Design review: a 64-residue minibinder on a YfiR family protein from Rhodocyclales

The surface covered here is a mix of grease and charge. L146, A148, L150, P162, L165 and V168 of the target form a hydrophobic stretch, with R44, R159, K163 and D151 around it. The target's late loop, around P187 to P192, lies alongside. The target is a YfiR family protein, possibly one domain of a longer chain.

Target sequence: MSFFRLLTLLCAFLLSGLPGRPVLAADLGVQTGRTLAGIIGYARWPVEPSYFRLCTAGYLAYLPGNGASLAPLLDRKLLIRDVTDLSAGWENGCDIIYMGALPLALQRQVIKMASGRPLLSVTEGDLECTAGSMFCLHAVDGEIGLLANLDAISRGSVRISPKVLQLVRRRQETSSEKSSPGARAQPRQVAP

The binder is a small fold of strands and helices. Its L22, I26, F55, I62 and F63 sit over the hydrophobic stretch, while D2 and D44 pair with R159, D45 with R44, and K23 with D151.

Starting binder sequence: MDYLIEKLENGIVTKVWAVDTLKEAIEFLRENITEDSKYILMDDDGMPVEVDKEFYEKMEKIFQ

Modelled complex:
Amino acid sequence: MSFFRLLTLLCAFLLSGLPGRPVLAADLGVQTGRTLAGIIGYARWPVEPSYFRLCTAGYLAYLPGNGASLAPLLDRKLLIRDVTDLSAGWENGCDIIYMGALPLALQRQVIKMASGRPLLSVTEGDLECTAGSMFCLHAVDGEIGLLANLDAISRGSVRISPKVLQLVRRRQETSSEKSSPGARAQPRQVAP
Amino acid sequence: MDYLIEKLENGIVTKVWAVDTLKEAIEFLRENITEDSKYILMDDDGMPVEVDKEFYEKMEKIFQ
Repeated sequence: MSFFRLLTLLCAFLLSGLPGRPVLAADLGVQTGRTLAGIIGYARWPVEPSYFRLCTAGYLAYLPGNGASLAPLLDRKLLIRDVTDLSAGWENGCDIIYMGALPLALQRQVIKMASGRPLLSVTEGDLECTAGSMFCLHAVDGEIGLLANLDAISRGSVRISPKVLQLVRRRQETSSEKSSPGARAQPRQVAP
Repeated sequence: MDYLIEKLENGIVTKVWAVDTLKEAIEFLRENITEDSKYILMDDDGMPVEVDKEFYEKMEKIFQ
């Protein structure tokens, strides 16, 4: 058996033997950064910040804490602060709160403290998206999926453009529990 | 009224609604979207998104 024939067989074996794609933390970080940049780009603060103050809380599984996957994608500078004390005073220095792995009761407390302030809320620690964050992220099969809490969005003072819906056009959908329609306000019809 | 919903028929806006919240806009689409219908959602900045039945079904699953 010649050396060239052995080398050819090794190259063919390597090409034909590729496994399914493993999930890497860096790949989730890039996807999370892109998703957050999209959400932030479709968000409107009552007074637009000249730079973004990103507050983080808990263990971050999807977003690297140094912001390397997010900061280059924003149209403003990004300052990141890890909030180690959620009991008081943290909310005054934030435009965005990103929650990692926290108990849901603590996430509800964080949202209650954020109430009435122009904070965009995102969590990766609420699979059902029911603890009051405006957006919830989850990882399925190496892809970051998005849930949105319409009640939280509607109550918040950070307005969300309907263009946020375009984040779902190019992504595989990761199905989540649907809310039943509650009491509906009737839309006002405007004559053309 | 923070959001507009425009109905398209044959590429022409035939009806317009105003709602106060994104939730109300999505609830409107849930009740009105059909296989042949197309809508435009926009906010005060006039940043439109077109929604047909296929797109509505993808986006519905992300809302709580």

Everything below, structures and outcomes alike, is a structure prediction model's opinion of the interface; nothing has been measured at the bench. Each design is compared with the template, meaning the best design so far.

The first design makes the swap D43E. D43 lies on the binder's third strand and packs on target S161 and P162. The longer acid is predicted to be harmful, so D43 stays in the template. E43 gains a salt bridge with R44 and a side-chain hydrogen bond to the backbone of S161, but loses P162. These contacts do not explain the loss; they show only that an added charge pair is no guarantee of a better prediction.

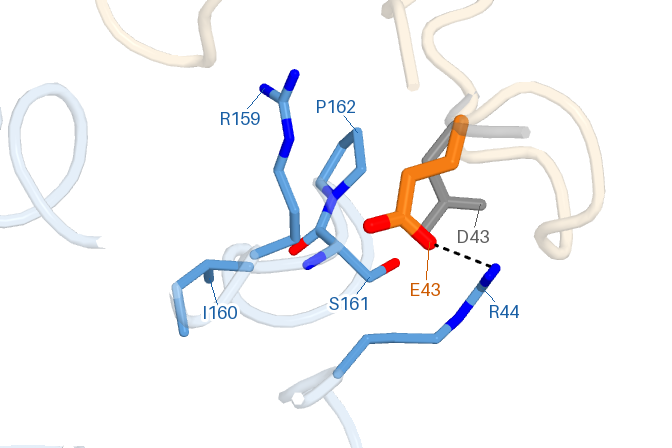
Close-up of D43E near target R44, R159, I160, S161 and P162, with the old side chain gray, the new one orange and the target's residues blue. Each close-up shows one of several predicted models, with close polar atoms joined by dashes; only those that persist from model to model count as bonds in the text.

The same position is then tried as D43M, again replacing an aspartate that rests on S161 and P162. Predicted binding is improved, and M43 is carried forward. The methionine packs on R44, R159, I160 and S161, and the binder's L22 picks up I160, though D45 no longer packs on R44. A likely reason is that a long, uncharged side chain covers more of this surface than a short acid.

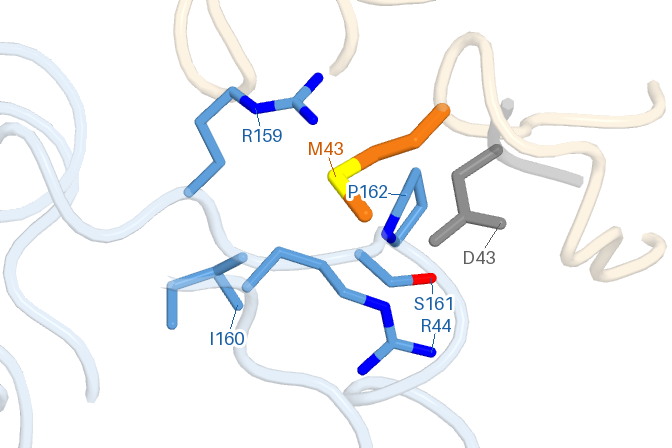
Close-up of D43M near target R44, R159, I160, S161 and P162.

Next comes D44E+K58N. D44, in a loop, holds a salt bridge with R159; K58, on the second helix, only grazes V168 and Q172. The pair is a large predicted loss, and the template is unchanged. Neither new residue keeps a steady contact, and L22 loses I160. The missing salt bridge may contribute, since glutamate keeps the charge but not the aspartate's length, yet the two swaps are not separated.

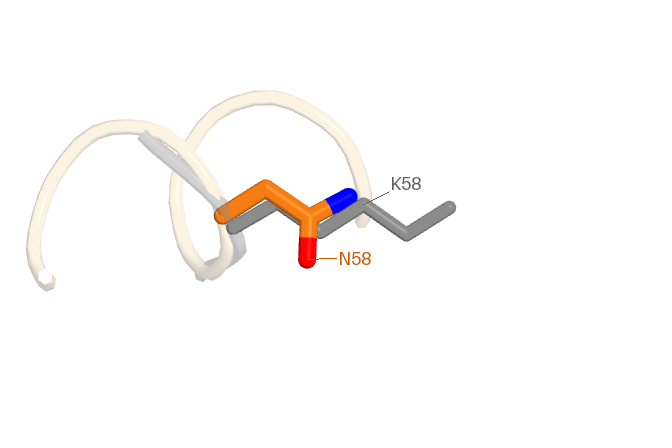
Close-up of K58N, with the old binder laid onto the new pose and no target residue close enough to be drawn.

D44E returns in D44E+V49F. V49, on the fourth strand, packs on P162, K163 and Q166, and D44 still pairs with R159. This design scores far below the template, which stands. The model finds no placement it trusts, so there are no new contacts to read. Phenylalanine's extra bulk at 49 may be hard to fit, but D44E could equally be involved.

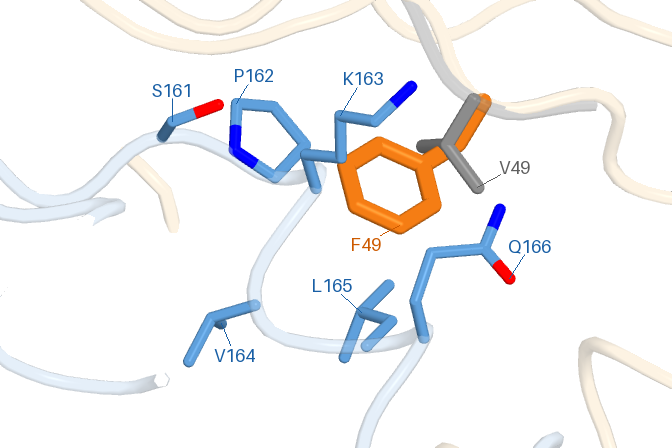
Close-up of V49F, with the variant laid onto the earlier design's pose, near target S161, P162, K163, V164, L165 and Q166.

D44F+V49A changes the same two positions, this time removing the charge at 44 and shrinking the side chain at 49. The combination is predicted to weaken binding greatly and is dropped. F44 has no steady contact and A49 reaches only K163. M47 moves from K163 to R44 and S161, K23's backbone gains a hydrogen bond to S154, and the D45 salt bridge with R44 and P48's backbone hydrogen bond to K163 disappear. Losing the negative charge facing R159 is a plausible part of the cause.

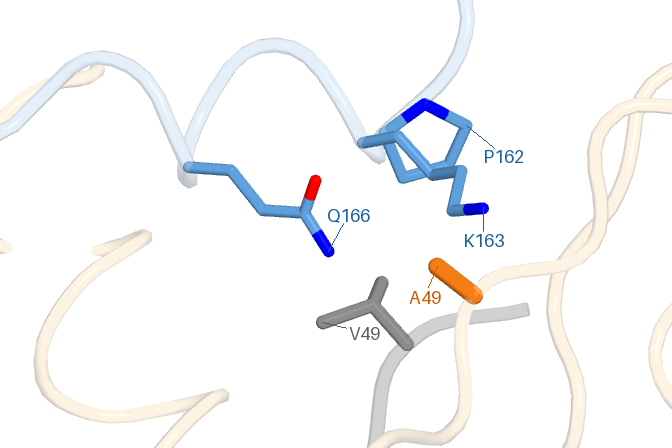
Close-up of V49A near target P162, K163 and Q166.

I26V+M43D trims I26, a first-helix residue packed on L150, and puts aspartate back in place of the M43 that covers R44, R159, I160 and S161. Predicted binding is much reduced, so both template residues remain. V26 still packs on L150, while D43 returns to S161 and P162 and the whole pose shifts. The smaller reach of aspartate fits the earlier result at 43, though I26V is not cleared.

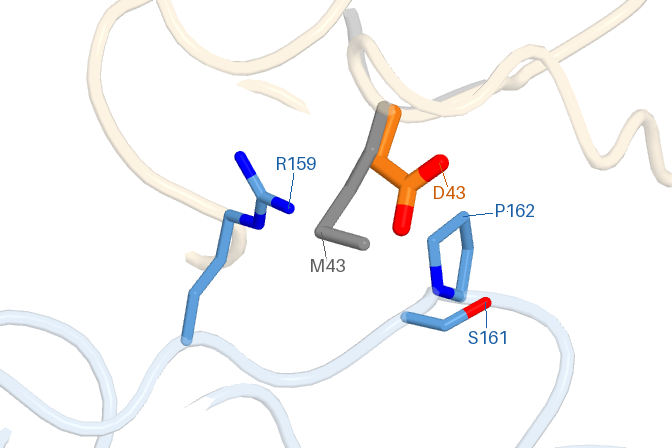
Close-up of M43D, with the old binder laid onto the new pose, near target R159, S161 and P162.

E6Y alters a first-strand residue that has no steady contact with the target. It is predicted to be harmful, and E6 is kept. Y6 touches nothing steadily either, so the contacts offer no explanation.

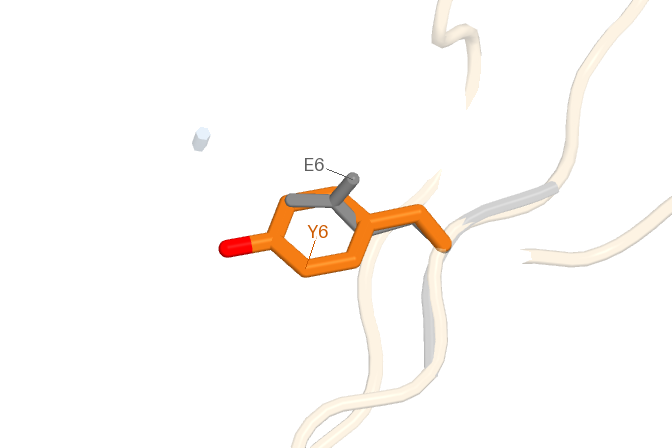
Close-up of E6Y, with the old binder laid onto the new pose and no target residue close enough to be drawn.

M47Y concerns a loop residue that packs on Y42 and K163 in the template. The result is a large predicted loss, and M47 stays. Y47 packs on R44 and hydrogen-bonds to it, but the pose shifts: L22 loses I153 and I160, and V49 loses K163. The bulkier, rigid ring may not be accommodated without disturbing these neighbors.

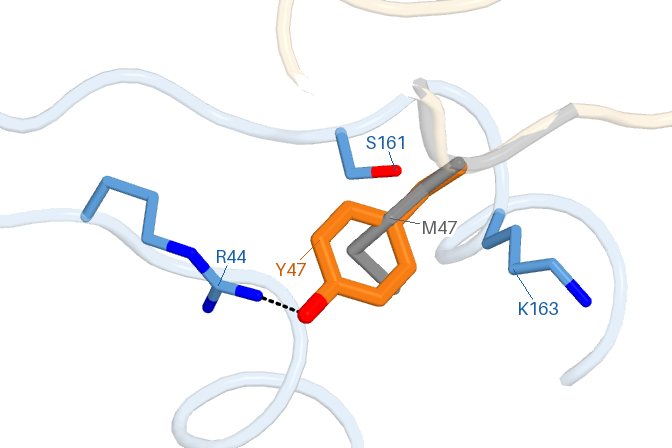
Close-up of M47Y, with the old binder laid onto the new pose, near target R44, S161 and K163.

Y3W+I62L touches two anchors. Y3, on the first strand, packs on P162 and hydrogen-bonds through its side chain to the backbone of I160. I62, on the second helix, packs on L146, L147 and V168, and its backbone pairs with that of A148. The design scores far below the template, and neither swap is kept. No reliable pose emerges; tryptophan's larger ring and different polar group are one possible cause, but I62L may matter as much.

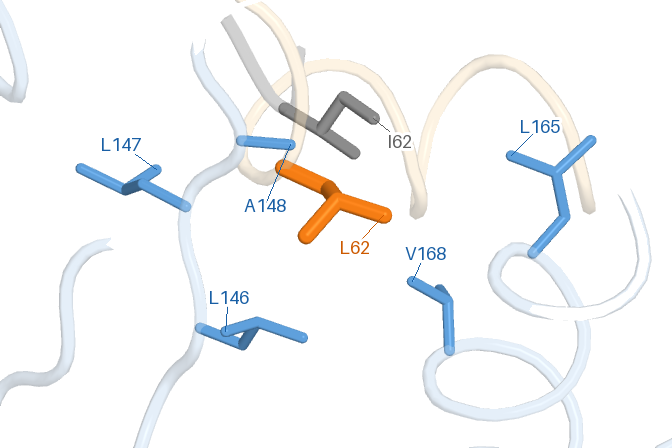
Close-up of I62L near target L146, L147, A148, L165 and V168.

In D2P+L22Q, D2 gives up its salt bridge and packing with R159, and L22 gives up its place against L150, I153, I160 and P162. The pair is predicted to weaken binding severely, leaving the template as it was. The model cannot place this binder with confidence. A polar glutamine suits that greasy patch poorly, and proline cannot replace the aspartate's charge, so either swap could contribute.

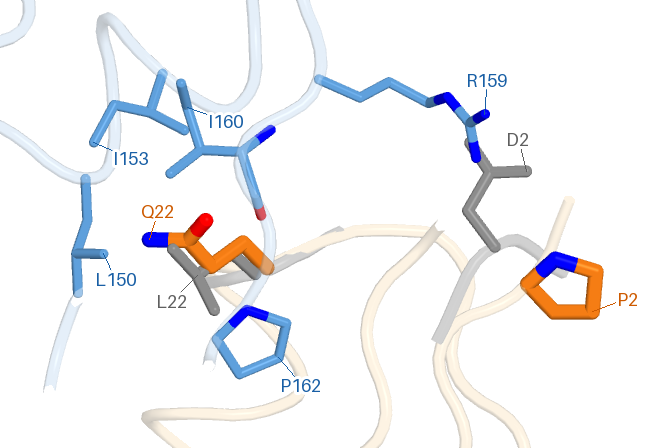
Close-up of L22Q and D2P, with the variant laid onto the earlier design's pose, near target L150, I153, R159, I160 and P162.

E6V+F63Y pairs the contact-free E6 with F63, a residue near the binder's end that packs on A148, L150 and L165. Predicted binding falls sharply, and both originals stay. Again the pose is too uncertain to interpret. Tyrosine's hydroxyl may be unwelcome among hydrophobic side chains, although E6V cannot be excluded.

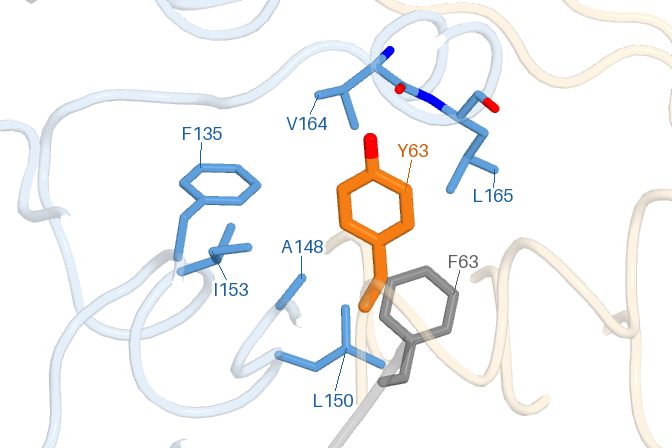
Close-up of F63Y, with the variant laid onto the earlier design's pose, near target F135, A148, L150, I153, V164 and L165.

M59R+Q64I works at the binder's last helix and the tail after it. M59 packs on L165; Q64 packs on C129 and L147 and pairs by backbone with A148. Together the swaps are a large predicted gain, and both join the template. R59 packs on L165, V168 and E173 and forms a salt bridge with E173, while I64 keeps L147 and pairs by backbone with both A148 and L150. M47 also gains packing on R44 and S161 and a backbone hydrogen bond to S161. In exchange, D45 loses its salt bridge with R44, P48 its backbone bond to K163, and F55 its packing on R169. The new charge pair with E173 is a likely help, but the credit cannot be divided.

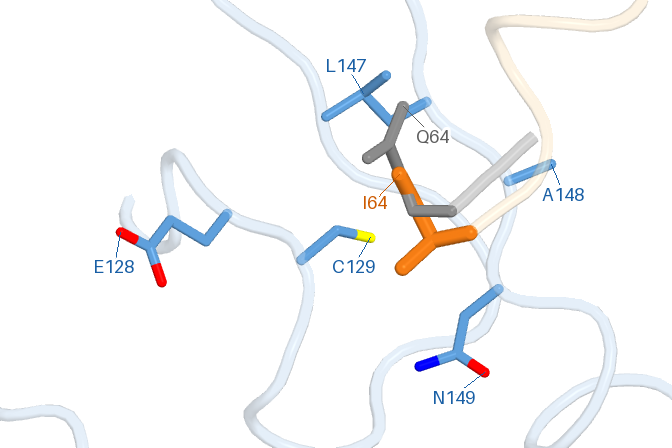
Close-up of Q64I, with the old binder laid onto the new pose, near target E128, C129, L147, A148 and N149.

K23Q+E31Q neutralizes two first-helix residues. K23 packs on L150 and D151 and forms a salt bridge with D151; E31 forms one with R184. The outcome is a steep predicted loss, so both charges stay. No trustworthy pose is available. Glutamine can form neither salt bridge, which fits the result without showing which loss matters more.

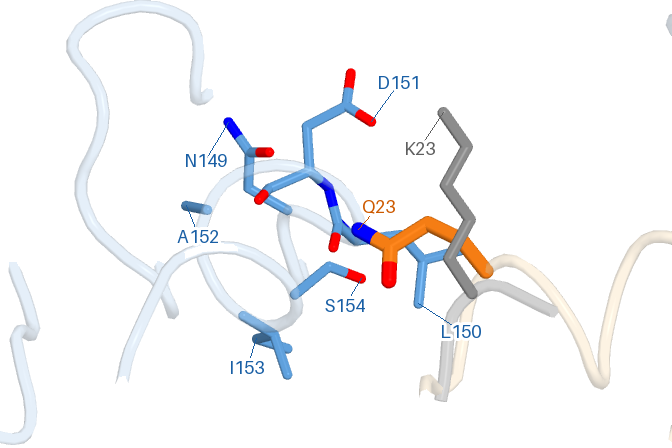
Close-up of K23Q, with the variant laid onto the earlier design's pose, near target N149, L150, D151, A152, I153 and S154.

P48T changes a loop proline that only skims K163. Alone, it is predicted to be very harmful, and P48 is retained. The binder's placement becomes uncertain. So little contact is at stake that the interface does not explain the drop; a proline's stiffness may help hold the loop.

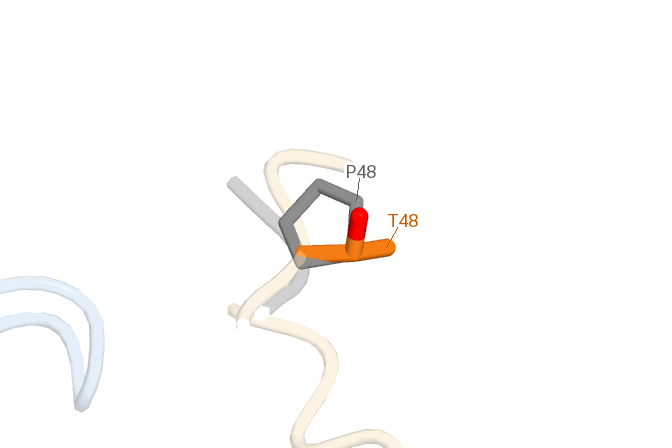
Close-up of P48T, with the variant laid onto the earlier design's pose and no target residue close enough to be drawn.

F28Y+E60D joins F28, which packs on P187 from the first helix, with E60, which lies at the edge of L165's reach on the second. The design scores below the template, and neither swap is adopted. Both new residues lack steady contacts and the pose shifts. R59 gains a side-chain hydrogen bond to the backbone of L165, but M47 loses its backbone bond to S161, K58 loses E173 and F63 loses V164. Losing the packing on P187 may contribute.

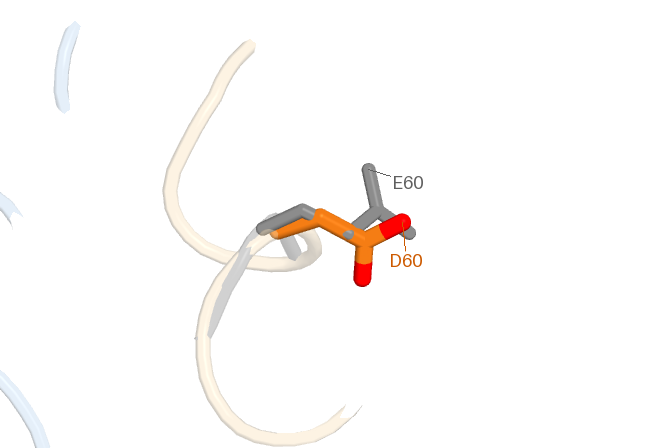
Close-up of E60D, with the old binder laid onto the new pose and no target residue close enough to be drawn.

P48Q revisits the loop proline beside K163 with a longer polar side chain. Predicted binding is again greatly reduced, and the proline stays. There is no dependable pose to inspect. As with threonine, lost loop stiffness is a possible reason, not one the contacts demonstrate.

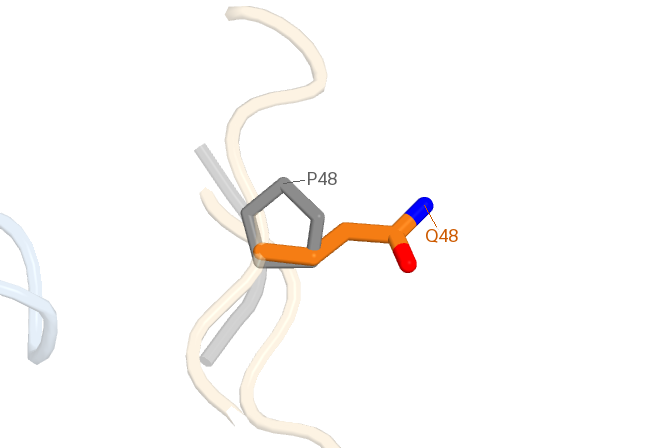
Close-up of P48Q, with the variant laid onto the earlier design's pose and no target residue close enough to be drawn.

E24V+I62R combines E24, which has only a faint contact with A185, and I62, which packs on L146 and V168 and pairs by backbone with A148. This is a predicted loss, and the template holds. R62 keeps the A148 pairing, packs on L147, V168 and R170, and hydrogen-bonds through its side chain to the backbone of L146. I26 reaches L165, D45 regains its salt bridge with R44, and R59 bonds to the backbone of L165. However, R59 loses E173 entirely and M47 loses its backbone bond to S161. The broken R59 salt bridge is a plausible cost.

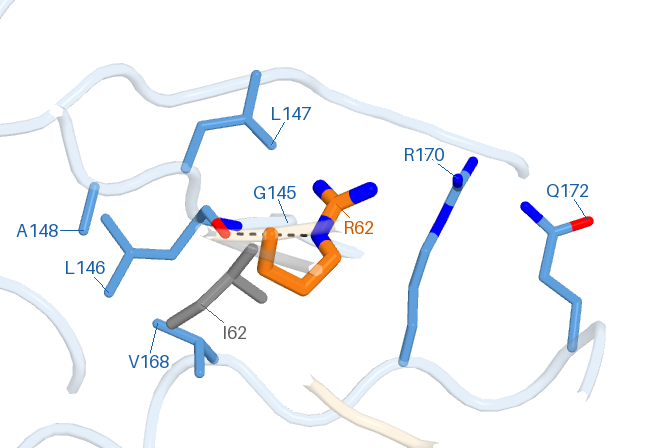
Close-up of I62R near target G145, L146, L147, A148, V168, R170 and Q172.

The best design overall is therefore the start plus D43M+M59R+Q64I, predicted to be far better than the start, with a confident modelled interface.

Final binder sequence: MDYLIEKLENGIVTKVWAVDTLKEAIEFLRENITEDSKYILMMDDGMPVEVDKEFYEKREKIFI

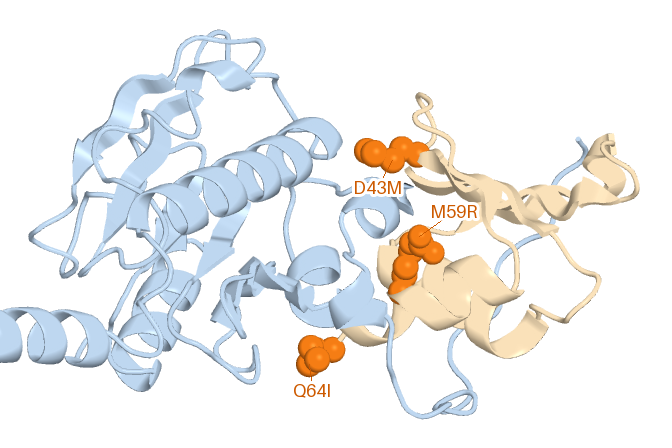
The whole final complex, with the target pale blue, the binder pale orange, and the side chains that differ from the start as orange spheres.

For the next binder, the predictions favor a hydrophobic core with charges placed at its edges. L22, I26, F55, I62 and F63 carry the contact with L146, A148, L150, P162, L165 and V168. Keep them hydrophobic; the polar swaps at 22, 62 and 63 all score below, though always with a partner. At 43, the predictions favor methionine over either acid, and at 47 they favor methionine over tyrosine.

Around that core, match charge to charge: D2 and D44 toward R159, K23 toward D151, E31 toward R184 and R59 toward E173. Every design that changes D44 does much worse, but always alongside another swap, so its own weight is unsettled. The same doubt covers V49, Y3 and F28, which are best left alone for now. R59 and I64 should travel together until they are tested apart.

Finally, do not treat a residue with little contact as free to change. P48 fails with both threonine and glutamine as single swaps, and E6 fails with tyrosine, so the predictions favor leaving both in place.